The target is a DUF2442 domain-containing protein from Cyanophyceae.

Target sequence: MNTLAIQTDIRVKNVLIHEDAFSVELMDGRTLTTPLAWFPRLLKANPEQLQKWEICGGGYGIHWEEIDEDISTEGLLRGAAAPQNQRQSLV

Starting binder sequence: ESRLERALKLLKEKLSDKDFELLKRALEKIFSSDNAEFNLVYVKDDGGKKKILGIQIIFPSSFPSDAKKFLYKHWDVFVEVLKEVLSQ

In silico complex, binder last:
């Protein structure tokens, strides 16, 4: 009997824009919700511009042509865009 | 007082009883060891003390979609509560 481990897949499934944050839904079912303030060009953009995202990089990137911003899912998972970050669990 | 207890107290002050009960379950899952990961961003205040500027949350695939939907509906309150309890 084999208990199957969940396979990761960090390709973008969908992007949702909130007032102060955006969510990236991954193909593996995880959701990364990130403050817009981490990306100054996104923070400065108007709502119509933010809605005009495109999946790129074979699924591993998000591009906003009108804002000239590119974000990778690998970078989001690492928190690499944050000026200072500290990954932690609440437990 | 635990971080969860403080978070629940703050949420109850801001929400209807129905919304609080739904978000309480989401908070309880977030505070478990198996659920969400956080990536915290800090700035320093005038005294050099770190203050949380923003929070990235990584929700696992097992996290209930109804709970996420309620968190997004009340996102500003939820993030404010998290900043308060994590700043201890």
């Amino acid at each position: 009997m084999n208990t199957l481990a969940i396979q990761t897949d960090i390709r973008v499934k969908n992007v949702l824009i909130h007032e102060d944050a955006f969510s990236v839904e991954l193909m593996d079912g995880r959701t990364l919700t990130t403050p817009l303030a981490w990306f100054p060009r996104l923070l400065k953009a108007n709502p119509e511009q933010l809605q005009k995202w495109e999946i790129c990089g074979g699924g591993y990137g998000i591009h906003w042509e009108e804002i000239d911003e590119d974000i990778s899912t690998e970078g989001l998972l690492r928190g690499a865009a944050a000026p200072q970050n500290q990954r932690q669990s609440l437990v | 007082e635990s971080r969860l207890e403080r978070a629940l107290k703050l949420l109850k002050e801001k929400l209807s009883d129905k919304d609080f009960e739904l978000l309480k379950r989401a908070l309880e899952k977030i505070f478990s060891s198996d659920n969400a990961e956080f990536n915290l961003v800090y700035v320093k205040d005038d005294g050099g003390k770190k203050k949380i500027l923003g929070i990235q949350i990584i929700f696992p695939s097992s996290f209930p979609s109804d709970a996420k939907k309620f968190l997004y509906k009340h996102w500003d309150v939820f993030v404010e509560v998290l900043k308060e309890v994590l700043s201890q």

All structures and binding outcomes described here are predicted by computation, and none has been measured.

## Trial 1: F59Y

The starting design is the first reference. Its F59, in strand 2, rests against target T31 and shares a backbone hydrogen bond with it. F59Y is predicted to weaken binding to the target. Tyrosine keeps both interactions, and binder Y42 gains a backbone hydrogen bond with target Q84, so the contacts do not explain the loss.

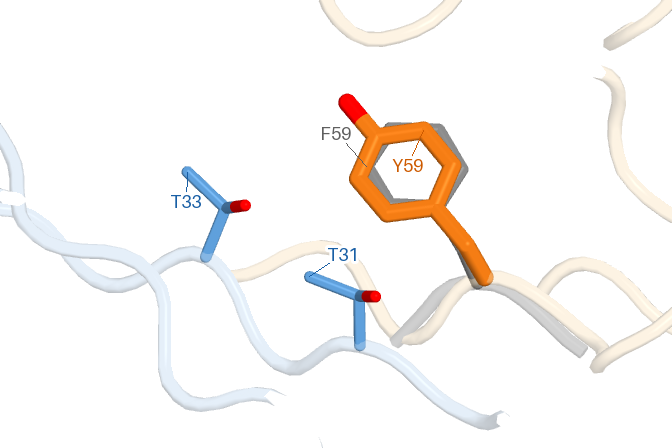
F59Y, with the old side chain in gray, the new one in orange, and target T31 and T33 in blue. Throughout, dashed lines are the polar contacts of just the one model drawn; the text counts only contacts that most of the models share.

## Trial 2: F59M/S61N/Y72D

Binder F59 pairs with target T31, and loop residue S61 touches target G29. Binder Y72, in helix 3, lies against target H18 and T33 and hydrogen-bonds to S23 and T33. With F59M/S61N/Y72D swapped in, the design ends up a far weaker binder in the prediction. It cannot be placed reliably on the target. Removing two aromatic rings may be responsible, but this trial does not separate the replacements.

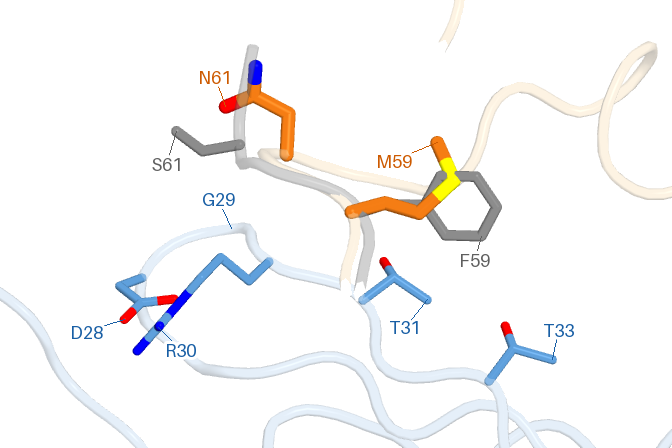
S61N and F59M beside target D28, G29, R30, T31 and T33.

## Trial 3: V41T

Binder V41, in strand 1, sits against target W38. There is reason to expect that V41T makes binding neither appreciably stronger nor weaker. Threonine, close to valine in shape, keeps the contact and adds a hydrogen bond to W38. That bond may only repay the cost of removing water from the hydroxyl. The reference keeps valine.

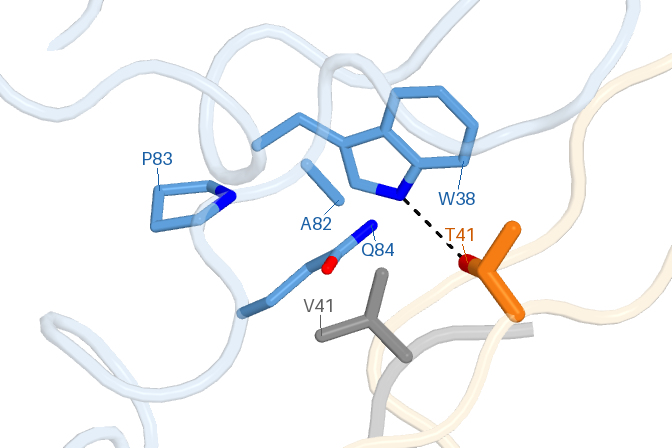
V41T beside target W38, A82, P83 and Q84.

## Trial 4: K68Y

Binder K68 reaches from helix 3 to form a hydrogen bond with target T31. In short, K68Y likely gives much worse binding. No dependable complex emerges, so new contacts cannot be assigned. A rigid ring may fit poorly where the flexible lysine reaches its polar partner.

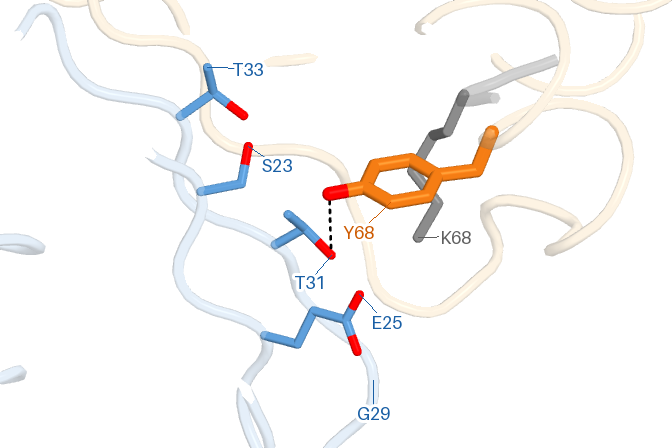
K68Y among target S23, E25, G29, T31 and T33.

## Trial 5: S61N

Binder S61 lies in a loop, in contact with target G29. Adding S61N to the binder should make binding essentially no different. Asparagine touches the same glycine, suggesting that either small polar residue suits this spot and that the loss in trial 2 owes more to the other replacements. Serine is retained.

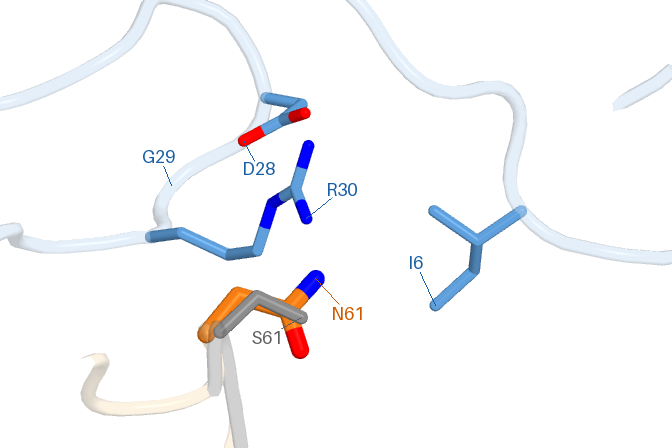
S61N near target I6, D28, G29 and R30.

## Trial 6: Y72L

Binder Y72 contacts target H18 and T33 and makes hydrogen bonds to S23 and T33. Predicted affinity for the target is reduced after Y72L. Leucine retains only the packing against T33, while binder N39 picks up a contact with target R87. Lacking both ring and hydroxyl, leucine probably gives up more than this design recovers elsewhere.

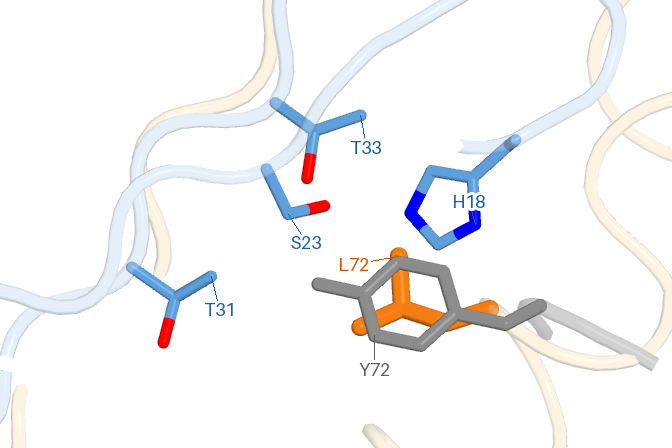
Y72L with target H18, S23, T31 and T33.

## Trial 7: F59H

Binder F59 meets T31, in a target strand, through both packing and backbone pairing. F59H greatly weakens computed binding to the target. The binder's position becomes uncertain. Histidine and tyrosine are both more polar than phenylalanine and both fare worse, which suggests a preference for a nonpolar ring beside the paired strands.

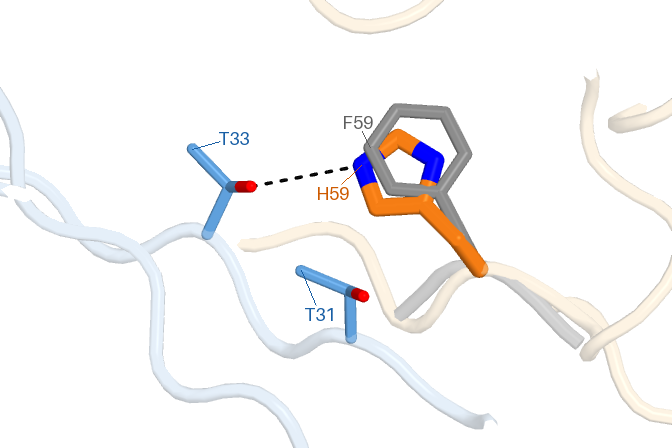
F59H next to target T31 and T33.

## Trial 8: I30V/F31R/I58S

Binder I30 and F31, in helix 2, have no consistent contact with the target, whereas I58 in strand 2 leans on target L32. Swapping in I30V/F31R/I58S yields what is predicted to be a much weaker binder. No trustworthy binding arrangement is found. Serine may forfeit the hydrophobic contact, or the helix replacements may disturb the binder's fold; their effects cannot be told apart.

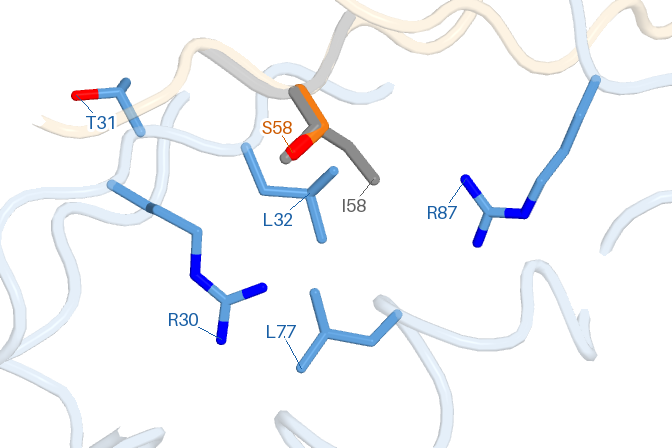
I58S with target R30, T31, L32, L77 and R87.

## Trial 9: G54S

Binder G54, in strand 2, only grazes target P35 and W38. There is reason to expect that G54S makes binding stronger. Serine forms a hydrogen bond to W38. Elsewhere, binder V41 gains contact with target P83, and binder I58 loses contact with target L32. The new bond plausibly helps, and serine may also steady the strand, being less flexible than glycine. This variant becomes the reference.

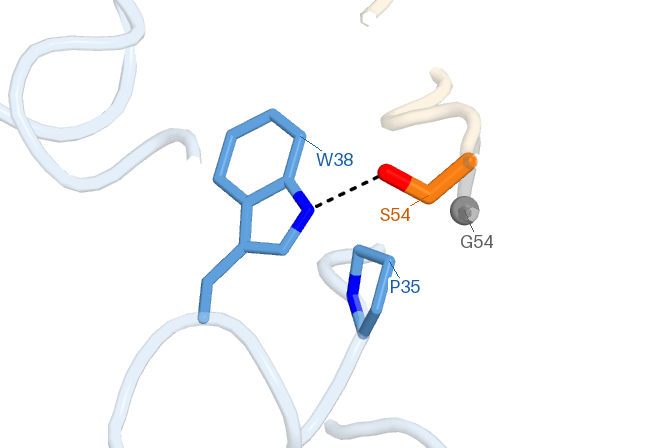
G54S beside target P35 and W38.

## Trial 10: Y42E

In the new reference, binder Y42 in strand 1 makes only slight contact with target Q86. In brief, Y42E likely means better binding. Glutamate brushes target Q86 and R87. Attraction between its negative charge and the arginine could contribute, although such light contacts do not establish a salt bridge. Y42E is carried forward with G54S.

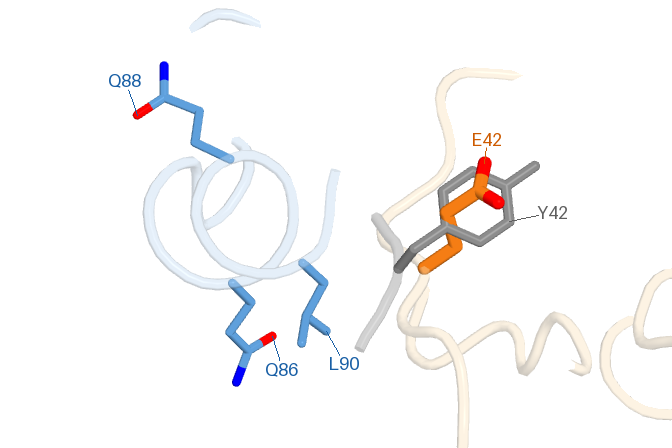
Y42E near target Q86, Q88 and L90.

## Trial 11: E21K/F38L/Y72L

Binder E21 in helix 2 and F38 in strand 1 make no lasting target contact. Binder Y72 still lies against target H18 and T33, with hydrogen bonds to S23 and T33. Adding E21K/F38L/Y72L should make binding tighter.

L72 contacts both H18 and T33 but makes neither hydrogen bond, and K21 and L38 find no steady partner. Binder K68 now also packs against target T31, while binder N39 loses its hydrogen bond to the target L77 backbone and its contact with G79. The contacts do not clearly explain the gain. Because Y72L alone is unfavorable in trial 6, the accompanying or intervening replacements may offset or alter its effect. All three enter the reference.

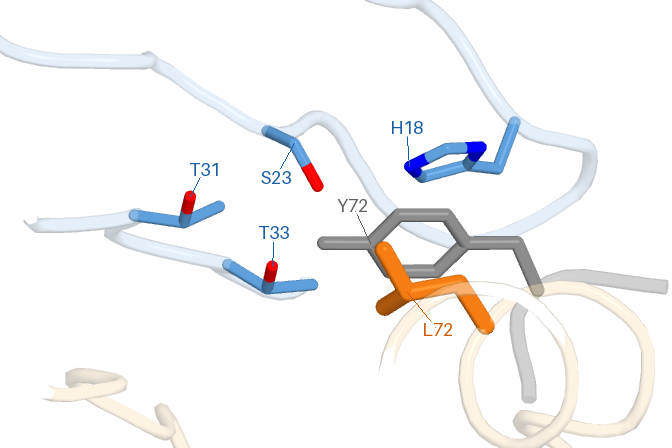
Y72L shown against target H18, S23, T31 and T33.

## Trial 12: E42M

Binder E42 now has just a glancing contact with target Q86. After E42M, modelled affinity for the target is reduced. Methionine settles against target Q88 but removes the negative charge. Glutamate's advantage over both tyrosine and methionine suggests that charge or polarity matters more than packing beside this polar stretch of the target. Glutamate stays.

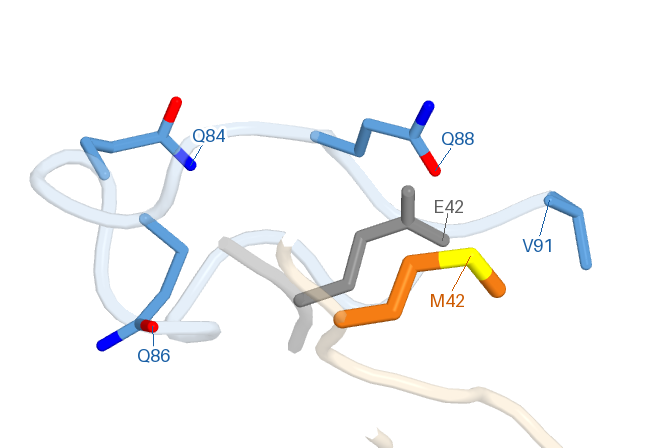
E42M near target Q84, Q86, Q88 and V91.

## Trial 13: V41A

Binder V41 nestles among target W38, A82 and P83. V41A leaves predicted binding about unchanged. Alanine keeps W38 and P83 but loses A82, while binder N39 regains its hydrogen bond to the target L77 backbone and its contact with G79. These changes may balance, and as with threonine, the site appears tolerant of a small side chain. The reference keeps valine.

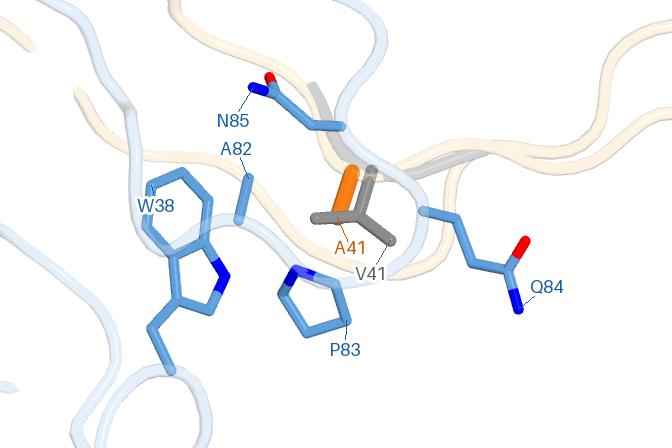
V41A among target W38, A82, P83, Q84 and N85.

## Trial 14: F59Y

In the current reference, binder F59 still packs and pairs with target T31. With F59Y swapped in, the design is expected to end up a weaker binder. Tyrosine again preserves both interactions, while binder L72 leaves target T33 for L16, A21 and F22. A loss in two backgrounds suggests that the added hydroxyl is itself unfavorable, perhaps because it is costly to bury.

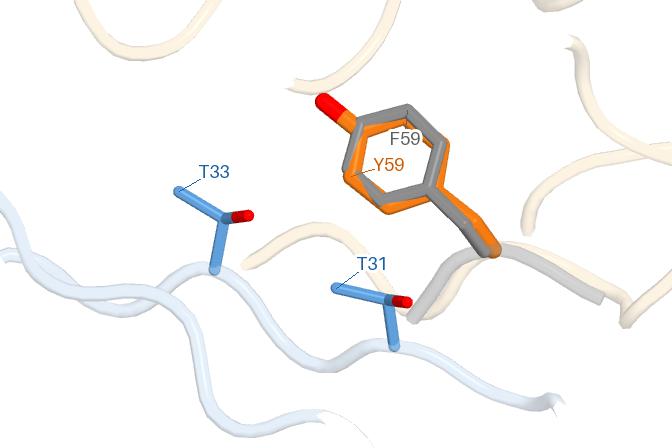
F59Y alongside target T31 and T33.

## Trial 15: V41G/E42M/K50M

Binder V41 contacts target W38, A82 and P83, binder E42 skims target Q86, and binder K50 in strand 2 has no regular target partner. In short, V41G/E42M/K50M likely gives worse binding.

Glycine scarcely reaches valine's partners. M42 makes a backbone hydrogen bond with target P83 and lies against Q84 and Q86, and M50 also meets Q84. Binder I30 gains contact with target L90, binder L38 pairs backbones with target Q88, and binder N39 hydrogen-bonds to the target L77 backbone. These additions apparently fail to compensate. E42M is unfavorable alone, and glycine may also loosen strand 1.

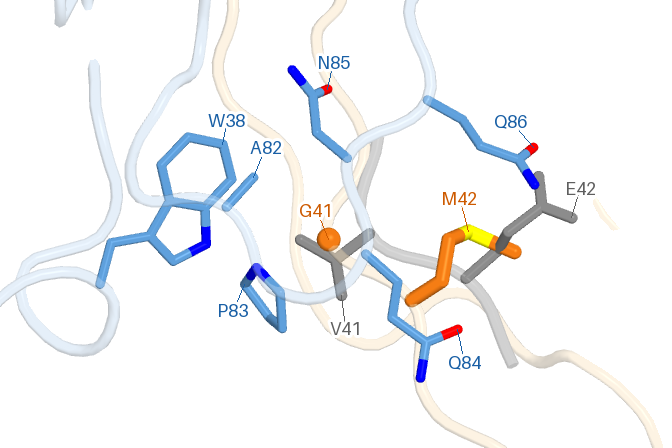
V41G and E42M with target W38, A82, P83, Q84, N85 and Q86.

## Trial 16: W75L

Binder W75, in helix 3, covers target A21 and T33. Introducing W75L should make binding far weaker. The prediction no longer settles on a credible complex. Leucine is also hydrophobic, so the breadth of the tryptophan ring is probably what matters against these small residues. Tryptophan is retained.

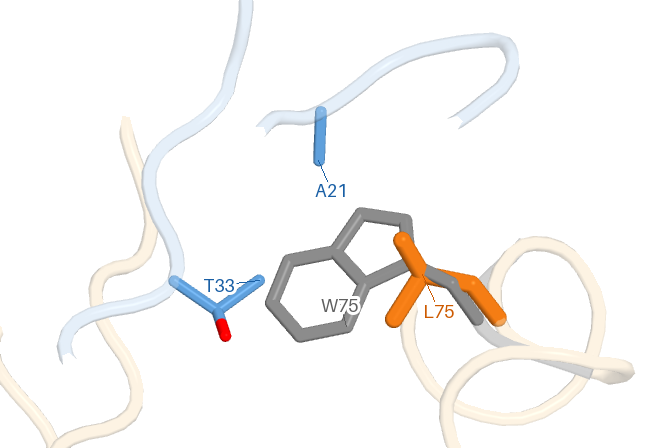
W75L, laid onto the reference's pose, with target A21 and T33.

## Final design

The best design overall is the reference from trial 11. It carries E21K/F38L/Y42E/G54S/Y72L and is predicted to bind far better than the starting design, with a confidently modelled interface.

Final binder sequence: ESRLERALKLLKEKLSDKDFKLLKRALEKIFSSDNAELNLVEVKDDGGKKKILSIQIIFPSSFPSDAKKFLLKHWDVFVEVLKEVLSQ

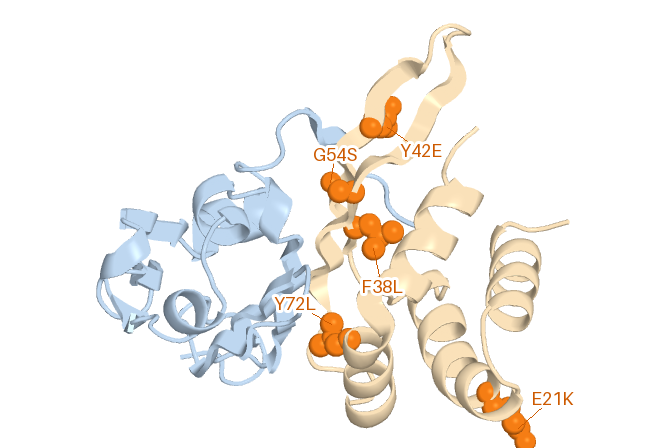
The final complex, with the target in pale blue, the binder in pale orange, and side chains that differ from the start as orange spheres.

## What the target wants from a binder

The predictions favor a binder that pairs its strand 2 with a target strand, through backbone hydrogen bonds from binder I57 and F59 to target T33 and T31. Phenylalanine is preferred at 59 over the more polar tyrosine and histidine. In the final design, binder I58 contacts target L32 and L77, while binder Q56 lies against target T34 and W38 and hydrogen-bonds to T34 and the L76 backbone. Positions 56 to 58 are never varied alone, so their preferences remain open.

Binder helix 3 covers the same target strand and its neighbors. Here the predictions favor a broad tryptophan at 75 and a flexible, hydrogen-bonding lysine at 68. Position 72 depends on context: tyrosine does better in the starting design, yet the best combination contains leucine.

Around target W38, the favored binder residues are a hydrogen-bonding serine at 54 and a compact side chain at 41, where valine, threonine and alanine perform similarly. Glutamate is the best residue tried at binder position 42, and loop position 61 accepts serine or asparagine.

The predictions argue against polar rings at binder position 59, tyrosine at 68, leucine at 75 and methionine at 42. They also caution against choosing replacements for added contacts alone, since several variants gain contacts while losing predicted affinity.